Biochemist: The target is a PRD domain protein from Anaerotruncus colihominis: MTTLDRVKNVEEKMELTPELSASVEKHVPALLEDLEREGVAFDENSGIGFISHAINLVKRLESGEKVNDLGEDVLSQLEKDALNASRKVLEPIEKAYGITLDHSELALVTIHVQAAMMKMKKA

The starting nanobody, numbered sequentially, is: QVQLQESGGGLVQAGGSLRLSCAASGSSFFLLSAGWYRQAPGKEREQVAGIKGYRNTNYADSVKGRFTISRDNDTVYLQMNSLKPEDTAVYYCAAKVILLDDNYEKVDYWGQGTQVTVSS

A model of the two together, with the target as the first chain:
């Protein structure tokens, strides 16, 4: 199953407009592939969770909606390697939209990345 | 939504050890930080140990060198060594979580407490 296929399987459950689906399919597979290059792999269940979050991130970028502010101190409570990987793989989507993601968006991506990294250590 | 369940309390003789556990469960959350608190009869609740992330720990002076807080995913532990009668209290787990729903709220939760009794 390709990375795009995994994204499409999640999209089917979310009823996206064709325009949003195009943006999702441009960005979300690339995000997963970049994370794999950073050594971060998602299993079936954690992958569904991350892809769902990433789709909603694209949706927020398109709409201008924001997540609740988690406070600036949230980043200091996350693992550095997960945070560094997240910053790196988010650069292309930040460039595409001409923005820098705030600390709350970065934290939420990092939470998924960190959870995946912790599972890999136990495997 | 999220529940904290303490276990591992009980009766132990002075000089003994106990290990408390706090299991966080519920739907769609991320455990950000946690702590152990205690309250003896007639006294105010005090923090004895805290952990932010996995490695950033802090301790009350009265327990330093004897107690160790640690964490494995959504379970938080308190290893209590060289126990003294003055350690007798109800021990509470508290945690700050992020709810991974549409709102991503930070919420504090408390357990119901577990009794630790140290006899001389």
């Amino acid at each position: 199953m390709t990375t795009l296929d995994r994204v499409k399987n999640v999209e089917e459950k979310m009823e996206l407009t064709p325009e949003l689906s195009a943006s999702v399919e441009k960005h979300v597979p690339a995000l997963l592939e970049d994370l794999e290059r950073e050594g971060v792999a998602f299993d079936e269940n954690s992958g569904i969770g991350f892809i769902s979050h990433a789709i909603n991130l694209v949706k927020r970028l398109e709409s201008g909606e924001k997540v609740n502010d988690l406070g600036e101190d949230v980043l200091s409570q996350l693992e550095k390697d997960a945070l560094n990987a997240s910053r790196k793989v988010l650069e292309p989507i930040e460039k595409a939209y001409g923005i820098t993601l705030d600390h709350s968006e970065l934290a939420l991506v990092t939470i998924h990345v960190q959870a995946a990294m912790m599972k890999m250590k136990k495997a | 939504q999220v529940q904290l369940q303490e276990s591992g309390g009980g009766l132990v003789q002075a000089g003994g050890s106990l290990r408390l556990s706090c299991a966080a469960s519920g739907s769609s959350f991320f455990l950000l930080s946690a702590g152990w608190y205690r309250q003896a009869p007639g006294k105010e609740r005090e923090q004895v140990a805290g952990i932010k992330g996995y490695r950033n720990t802090n301790y009350a002076d009265s327990v330093k060198g004897r107690f160790t807080i640690s964490r494995d995913n959504d379970t938080v532990y308190l290893q209590m060594n060289s126990l003294k009668p003055e350690d007798t209290a109800v021990y509470y787990c508290a945690a700050k979580v992020i709810l991974l729903d549409d709102n991503y709220e930070k919420v504090d939760y408390w357990g119901q407490g577990t009794q630790v009794t140290v006899s001389s």

Structural biologist: All structures and binding changes here are computed predictions, not observations.

Biochemist: The first design makes G53Y and Y54F in CDR2. G53 grazes target Q77, and Y54 rests against target E79 and M118. Is it true that this would impair recognition?

Structural biologist: True, predicted recognition suffers, so the parent sequence stays. Y53 hydrogen-bonds to target Q77 and Q114, and F54 lies along target S76 to E79. Losing the M118 contact and binder R55's salt bridge to E79 may outweigh those gains.

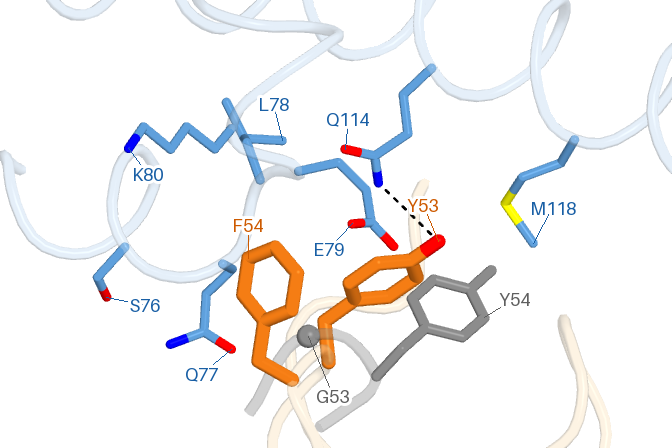
G53Y and Y54F near target Q77, E79, Q114 and M118, with old side chains gray, new ones orange and target residues blue. Each close-up shows one of several predicted models, with close polar atoms joined by dashes; the text goes by what most predictions agree on, which may be fewer bonds.

Biochemist: In CDR3, I98 and K106 touch target L70, and K106 also bonds to its backbone and pairs with target D73. Would I98M with K106F be preferred?

Structural biologist: No, the parent sequence is predicted to bind better. The pose shifts, with M98 against target I111 and F106 against V74. Phenylalanine cannot replace lysine's polar bonds, a likely cost.

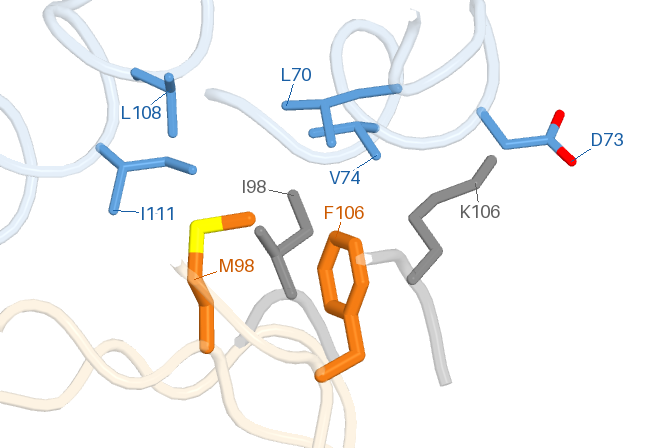
I98M and K106F near target L70, D73, V74 and I111.

Biochemist: How would you describe the impact of Y54F, R55L, I98N and E105K? On the target, Y54 meets E79 and M118, R55 pairs with E79, I98 touches L70, and E105 brushes N68.

Structural biologist: Strongly negative, the prediction suggests. No reliable pose emerges, though removing the salt bridge and putting a polar group beside L70 could both hurt.

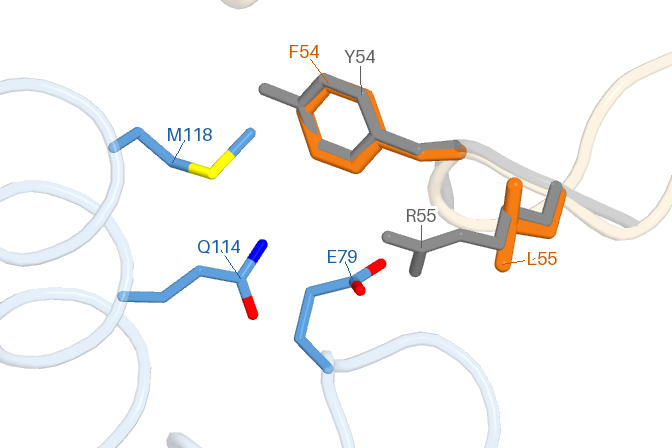
Y54F and R55L overlaid on the parent's pose, near target E79 and M118.

Biochemist: Binder S33 skims target Q77, while I98 contacts target L70. Verdict on S33T with I98M?

Structural biologist: Detrimental, as modelled. T33 has no lasting contact, and M98 moves to target V74. The binder shifts, losing F30's contact with target L78 and N103's hydrogen bond to target N68, which may explain the decline.

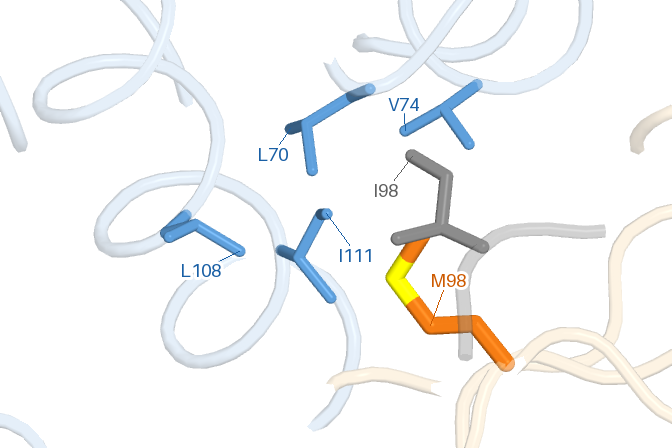
I98M near target L70 and V74.

Biochemist: On the target, G53 grazes Q77, R55 pairs with E79, and K106 holds L70 and D73. G53T, R55Y and K106R would impair recognition. True?

Structural biologist: True, in the prediction. R106 preserves lysine's contacts and T53 remains marginal, but Y55 has no steady partner, making the lost salt bridge the likeliest cause.

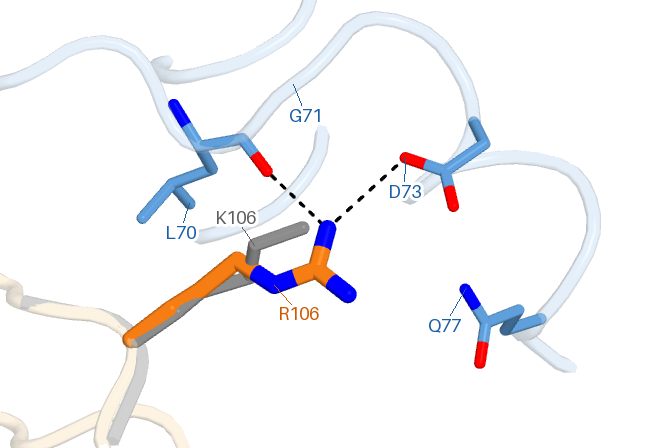
K106R near target L70 and D73.

Biochemist: Would G53P with Y54S be preferred, given G53 beside target Q77 and Y54 against target E79 and M118?

Structural biologist: No, the parent sequence is expected to bind far better. The variant cannot be placed with confidence. Proline restricts the backbone and lacks an amide hydrogen, so it may distort CDR2.

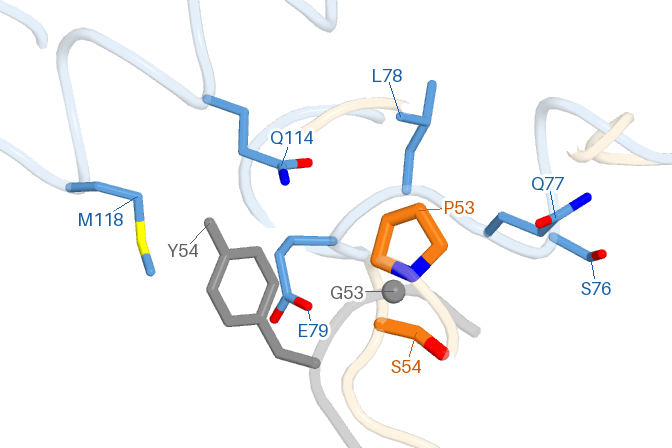
G53P and Y54S overlaid on the parent's pose, near target Q77, E79 and M118.

Biochemist: And the impact of G53Y with Y54G, at those same contacts with target Q77, E79 and M118?

Structural biologist: Negative, by the prediction. Y53 hydrogen-bonds to target Q114, but G54 only brushes Q77. Without a side chain it gives up the packing against E79 and M118, which probably matters.

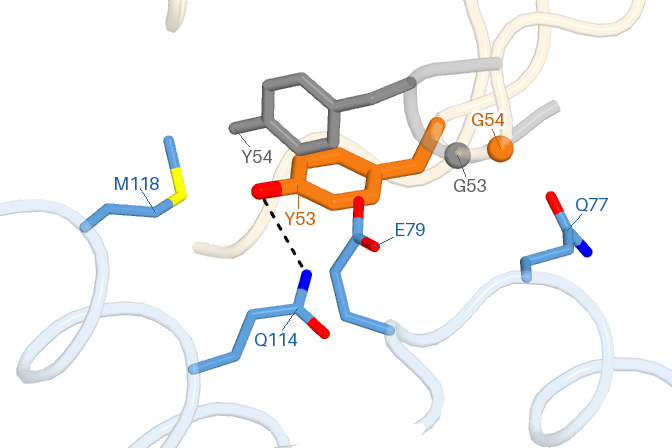
G53Y and Y54G near target Q77, E79, Q114 and M118.

Biochemist: Verdict on F30D, G53F, R55S and L100G? On the target, CDR1's F30 covers L78 and I111, G53 skims Q77, R55 pairs with E79, and L100 has no regular partner.

Structural biologist: Predicted to be highly detrimental, with no dependable pose. Placing a carboxylate against hydrophobic residues while removing a salt bridge is plausibly costly.

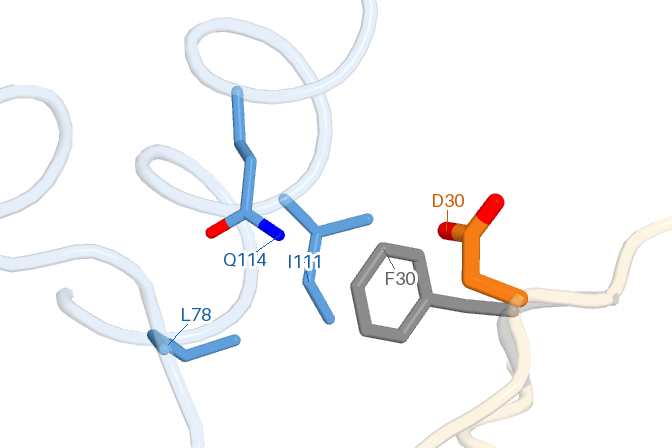
F30D overlaid on the parent's pose, near target L78 and I111.

Biochemist: Binder L32 touches target V74 and Q77. Binder K52 also meets Q77, S33 grazes it, and L100 has no stable contact. L32A, S33N, K52P and L100V would impair recognition. True?

Structural biologist: True, and severely in the model, which finds no trustworthy pose. Alanine may leave a gap beside V74, and proline may bend CDR2.

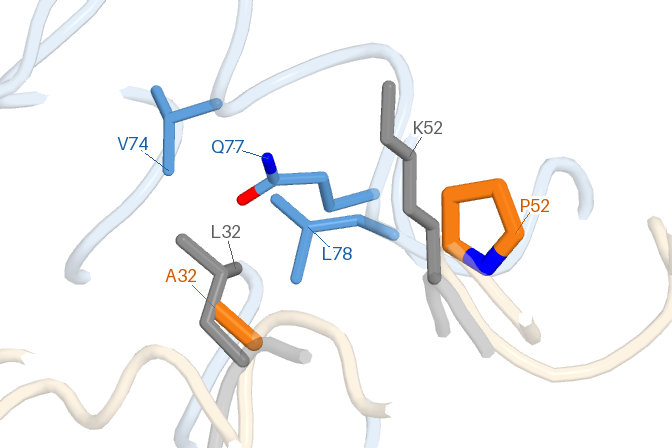
L32A and K52P near target V74, Q77 and L78.

Biochemist: Would S33M, R55T and I98L be preferred? The old residues respectively brush target Q77, pair with E79 and touch L70.

Structural biologist: No, computed binding favors the parent sequence. L98 keeps L70 and M33 stays peripheral, but T55 loses the salt bridge. That probably hurts, as may the reduced packing by binder L32 and K106.

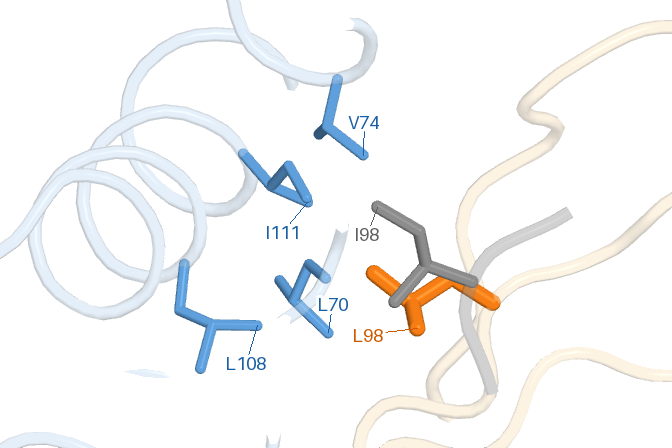
I98L near target L70 and V74.

Biochemist: What is the impact of F30K with Y54A? F30 lies against target L78 and I111, and Y54 against target E79 and M118.

Structural biologist: Strongly positive in the prediction, and this becomes the parent sequence. K30 retains I111, while A54 keeps both partners and adds a backbone hydrogen bond to E79. Binder R55 gains a salt bridge to target D81, and binder L32 and R71 reach target I111 and M118, respectively. Shedding aromatic bulk may let the loops settle closer, though neither change can be credited alone.

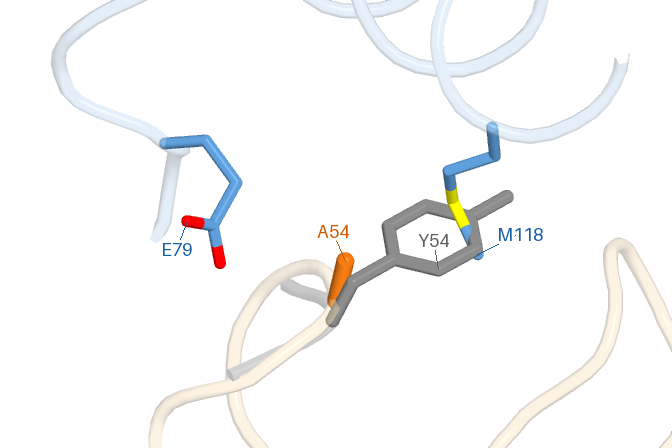
Y54A near target E79 and M118, with the old binder overlaid on the new pose.

Biochemist: Verdict on L31R, L32F, K96R and L100I? On the target, L31 grazes I111, L32 nestles among V74, Q77, L78 and I111, K96 skims Q77, and L100 meets H112.

Structural biologist: Very detrimental, as computed, and the pose is uncertain. Phenylalanine may crowd the site leucine fills, although the other changes could contribute.

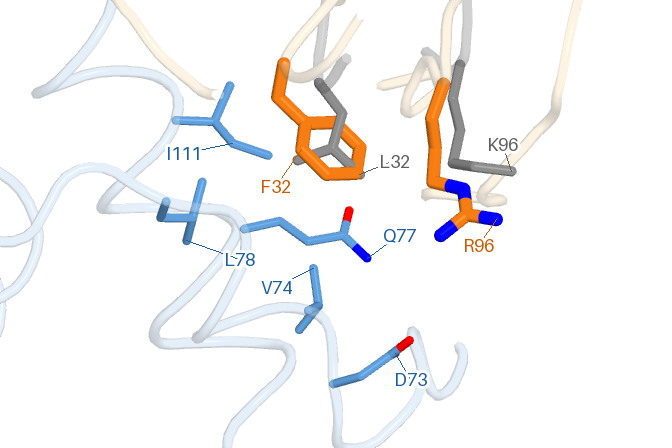
L32F and K96R near target V74, Q77, L78 and I111.

Biochemist: Binder Y104 hydrogen-bonds to target H53 and touches V67 and L108. Binder I98 skims target L70, L108 and I111, while N103 and E105 brush target N68. I98V, N103S, Y104D and E105Y would impair recognition. True?

Structural biologist: True, predicted recognition falls sharply, leaving no convincing pose. A short, charged aspartate probably suits the hydrophobic V67 and L108 poorly.

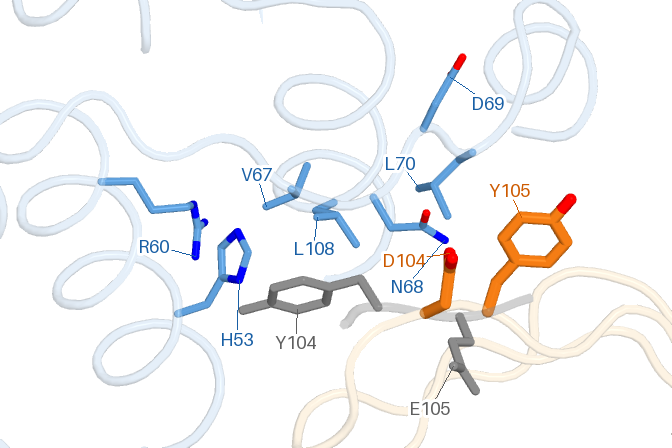
Y104D and E105Y overlaid on the parent's pose, near target H53, V67, N68 and L108.

Biochemist: Would K96N, V97I and V107R be preferred? K96 just reaches target Q77, and neither valine has a steady target contact.

Structural biologist: Yes, this design is predicted to bind better, and all three changes carry forward. The new residues remain equally peripheral, so their contacts don't explain it. Binder framework residue N73 gains contacts with target A115 and M118, possibly an indirect effect.

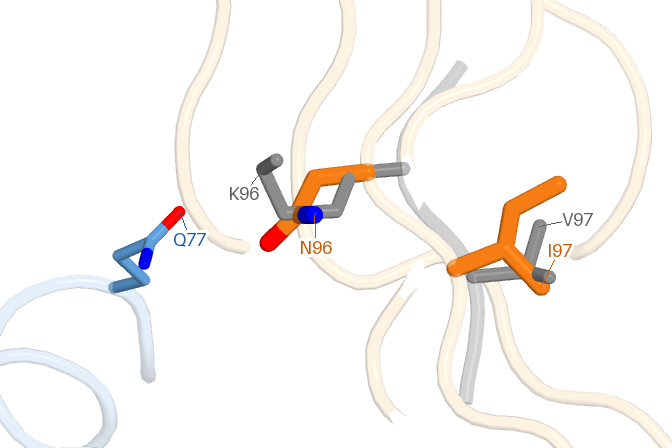
K96N and V97I with target Q77.

Biochemist: How would you describe the impact of G53E, R55K, I98N and N103S? On the target, G53 now bonds backbone to backbone with Q77, R55 pairs with E79 and D81, I98 grazes L70, L108 and I111, and N103 hydrogen-bonds to N68.

Structural biologist: Very negative, according to the model, with no credible pose. Glutamate may strain the loop and repel target E79, while lysine may not bridge two carboxylates as arginine does.

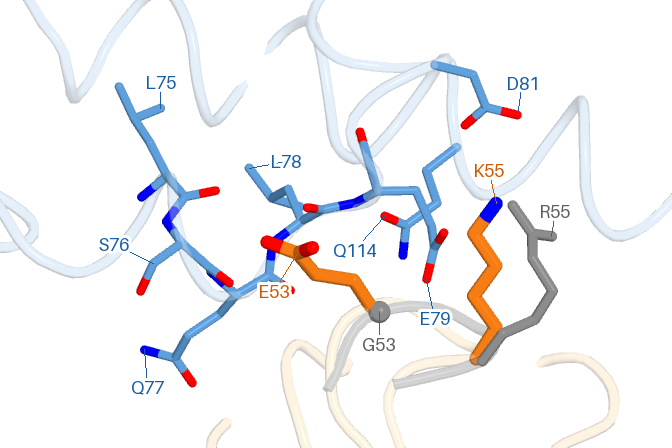
G53E and R55K overlaid on the parent's pose, near target Q77, E79 and D81.

Biochemist: Verdict on L31I, D101G, N103K and Y104I? On the target, L31 brushes I111, D101 has no consistent partner, N103 bonds to N68, and Y104 lies against H53, V67 and L108.

Structural biologist: Beneficial, as predicted, making this the parent sequence. I104 keeps L108 and takes over the backbone hydrogen bond to N68, while I31, G101 and K103 make little or no contact. A compact hydrophobic residue or a more flexible loop may help CDR3 fit.

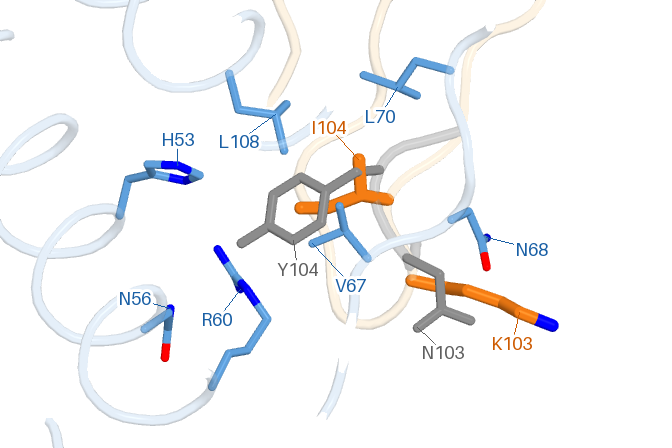
N103K and Y104I near target H53, V67, N68 and L108.

Biochemist: On the target, K30 contacts I111, H112 and A115, A54 meets E79 and M118, and I104 holds N68 and L108. K30F, A54L and I104Y would impair recognition. True?

Structural biologist: True, the predicted loss is large. F30 regains target L78, Y104 regains target H53, and L54 keeps alanine's partners. Yet binder L32, R55 and R71 lose target I111, D81 and M118, respectively. Those contacts arrive with F30K and Y54A, suggesting that bulk at 30 or 54 prevents close seating.

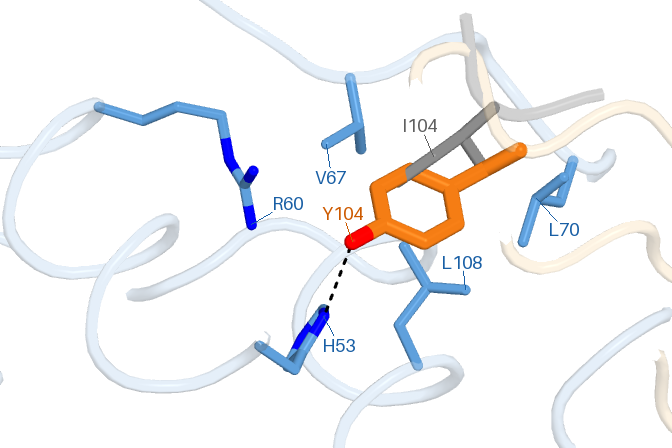
I104Y near target H53, V67 and L108.

Biochemist: Would R55G with I98M be preferred? R55 pairs with target E79 and D81, and I98 lightly touches target L70, L108 and I111.

Structural biologist: No, the parent sequence has better predicted binding. M98 settles against L108 and I111, but G55 merely grazes E79. The extra packing apparently cannot repay the loss of arginine's salt bridges.

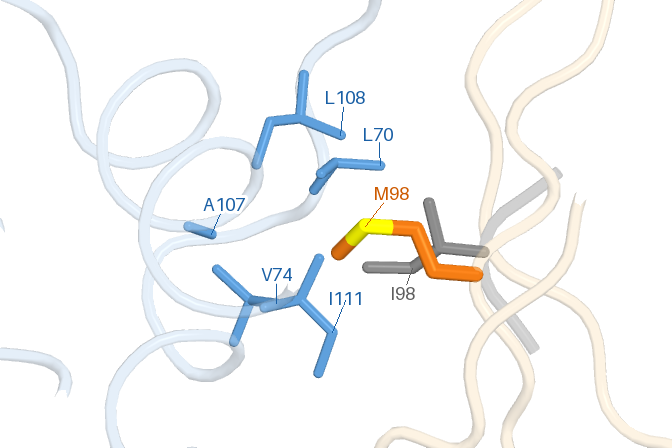
I98M near target L70, L108 and I111.

Biochemist: Which design is best overall?

Structural biologist: The one carrying F30K, L31I, Y54A, K96N, V97I, D101G, N103K, Y104I and V107R. It has a confidently modelled interface and is predicted to bind far better than the start: QVQLQESGGGLVQAGGSLRLSCAASGSSFKILSAGWYRQAPGKEREQVAGIKGARNTNYADSVKGRFTISRDNDTVYLQMNSLKPEDTAVYYCAANIILLGDKIEKRDYWGQGTQVTVSS

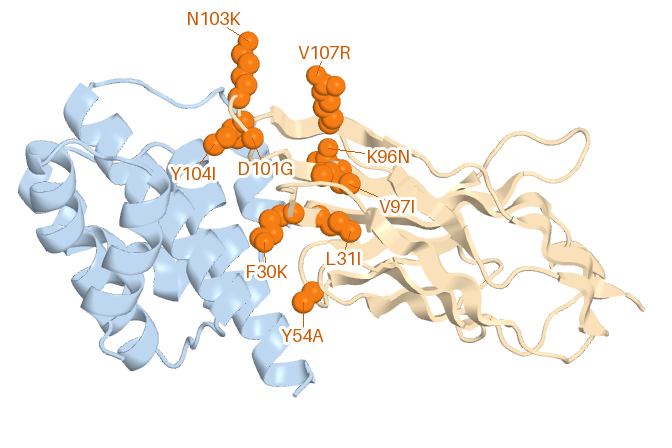
The final complex, with the target pale blue, the binder pale orange and side chains differing from the start as orange spheres.

Biochemist: What does this target want from a binder?

Structural biologist: The changes come in groups, so individual preferences are inferred. In CDR2, the predictions favor glycine at 53 and alanine at 54, making backbone hydrogen bonds with target Q77 and E79, and arginine at 55 for the acidic E79 and D81. In CDR1, they favor lysine at 30 along target I111, H112 and A115, and leucine at 32 among target V74, L78 and I111. In CDR3, they favor isoleucine at 104 against target L108 and lysine at 106 beside target L70. Binder framework residues R71, D72 and N73 add support at target M118, K122 and A115.

They disfavor replacing binder R55, proline at 52 or 53, bulky residues at 30 and 54 together, and acidic side chains at 30, 53 or 104. Above all, they favor side chains that let neighboring contacts form over larger ones that gain contacts at their neighbors' expense.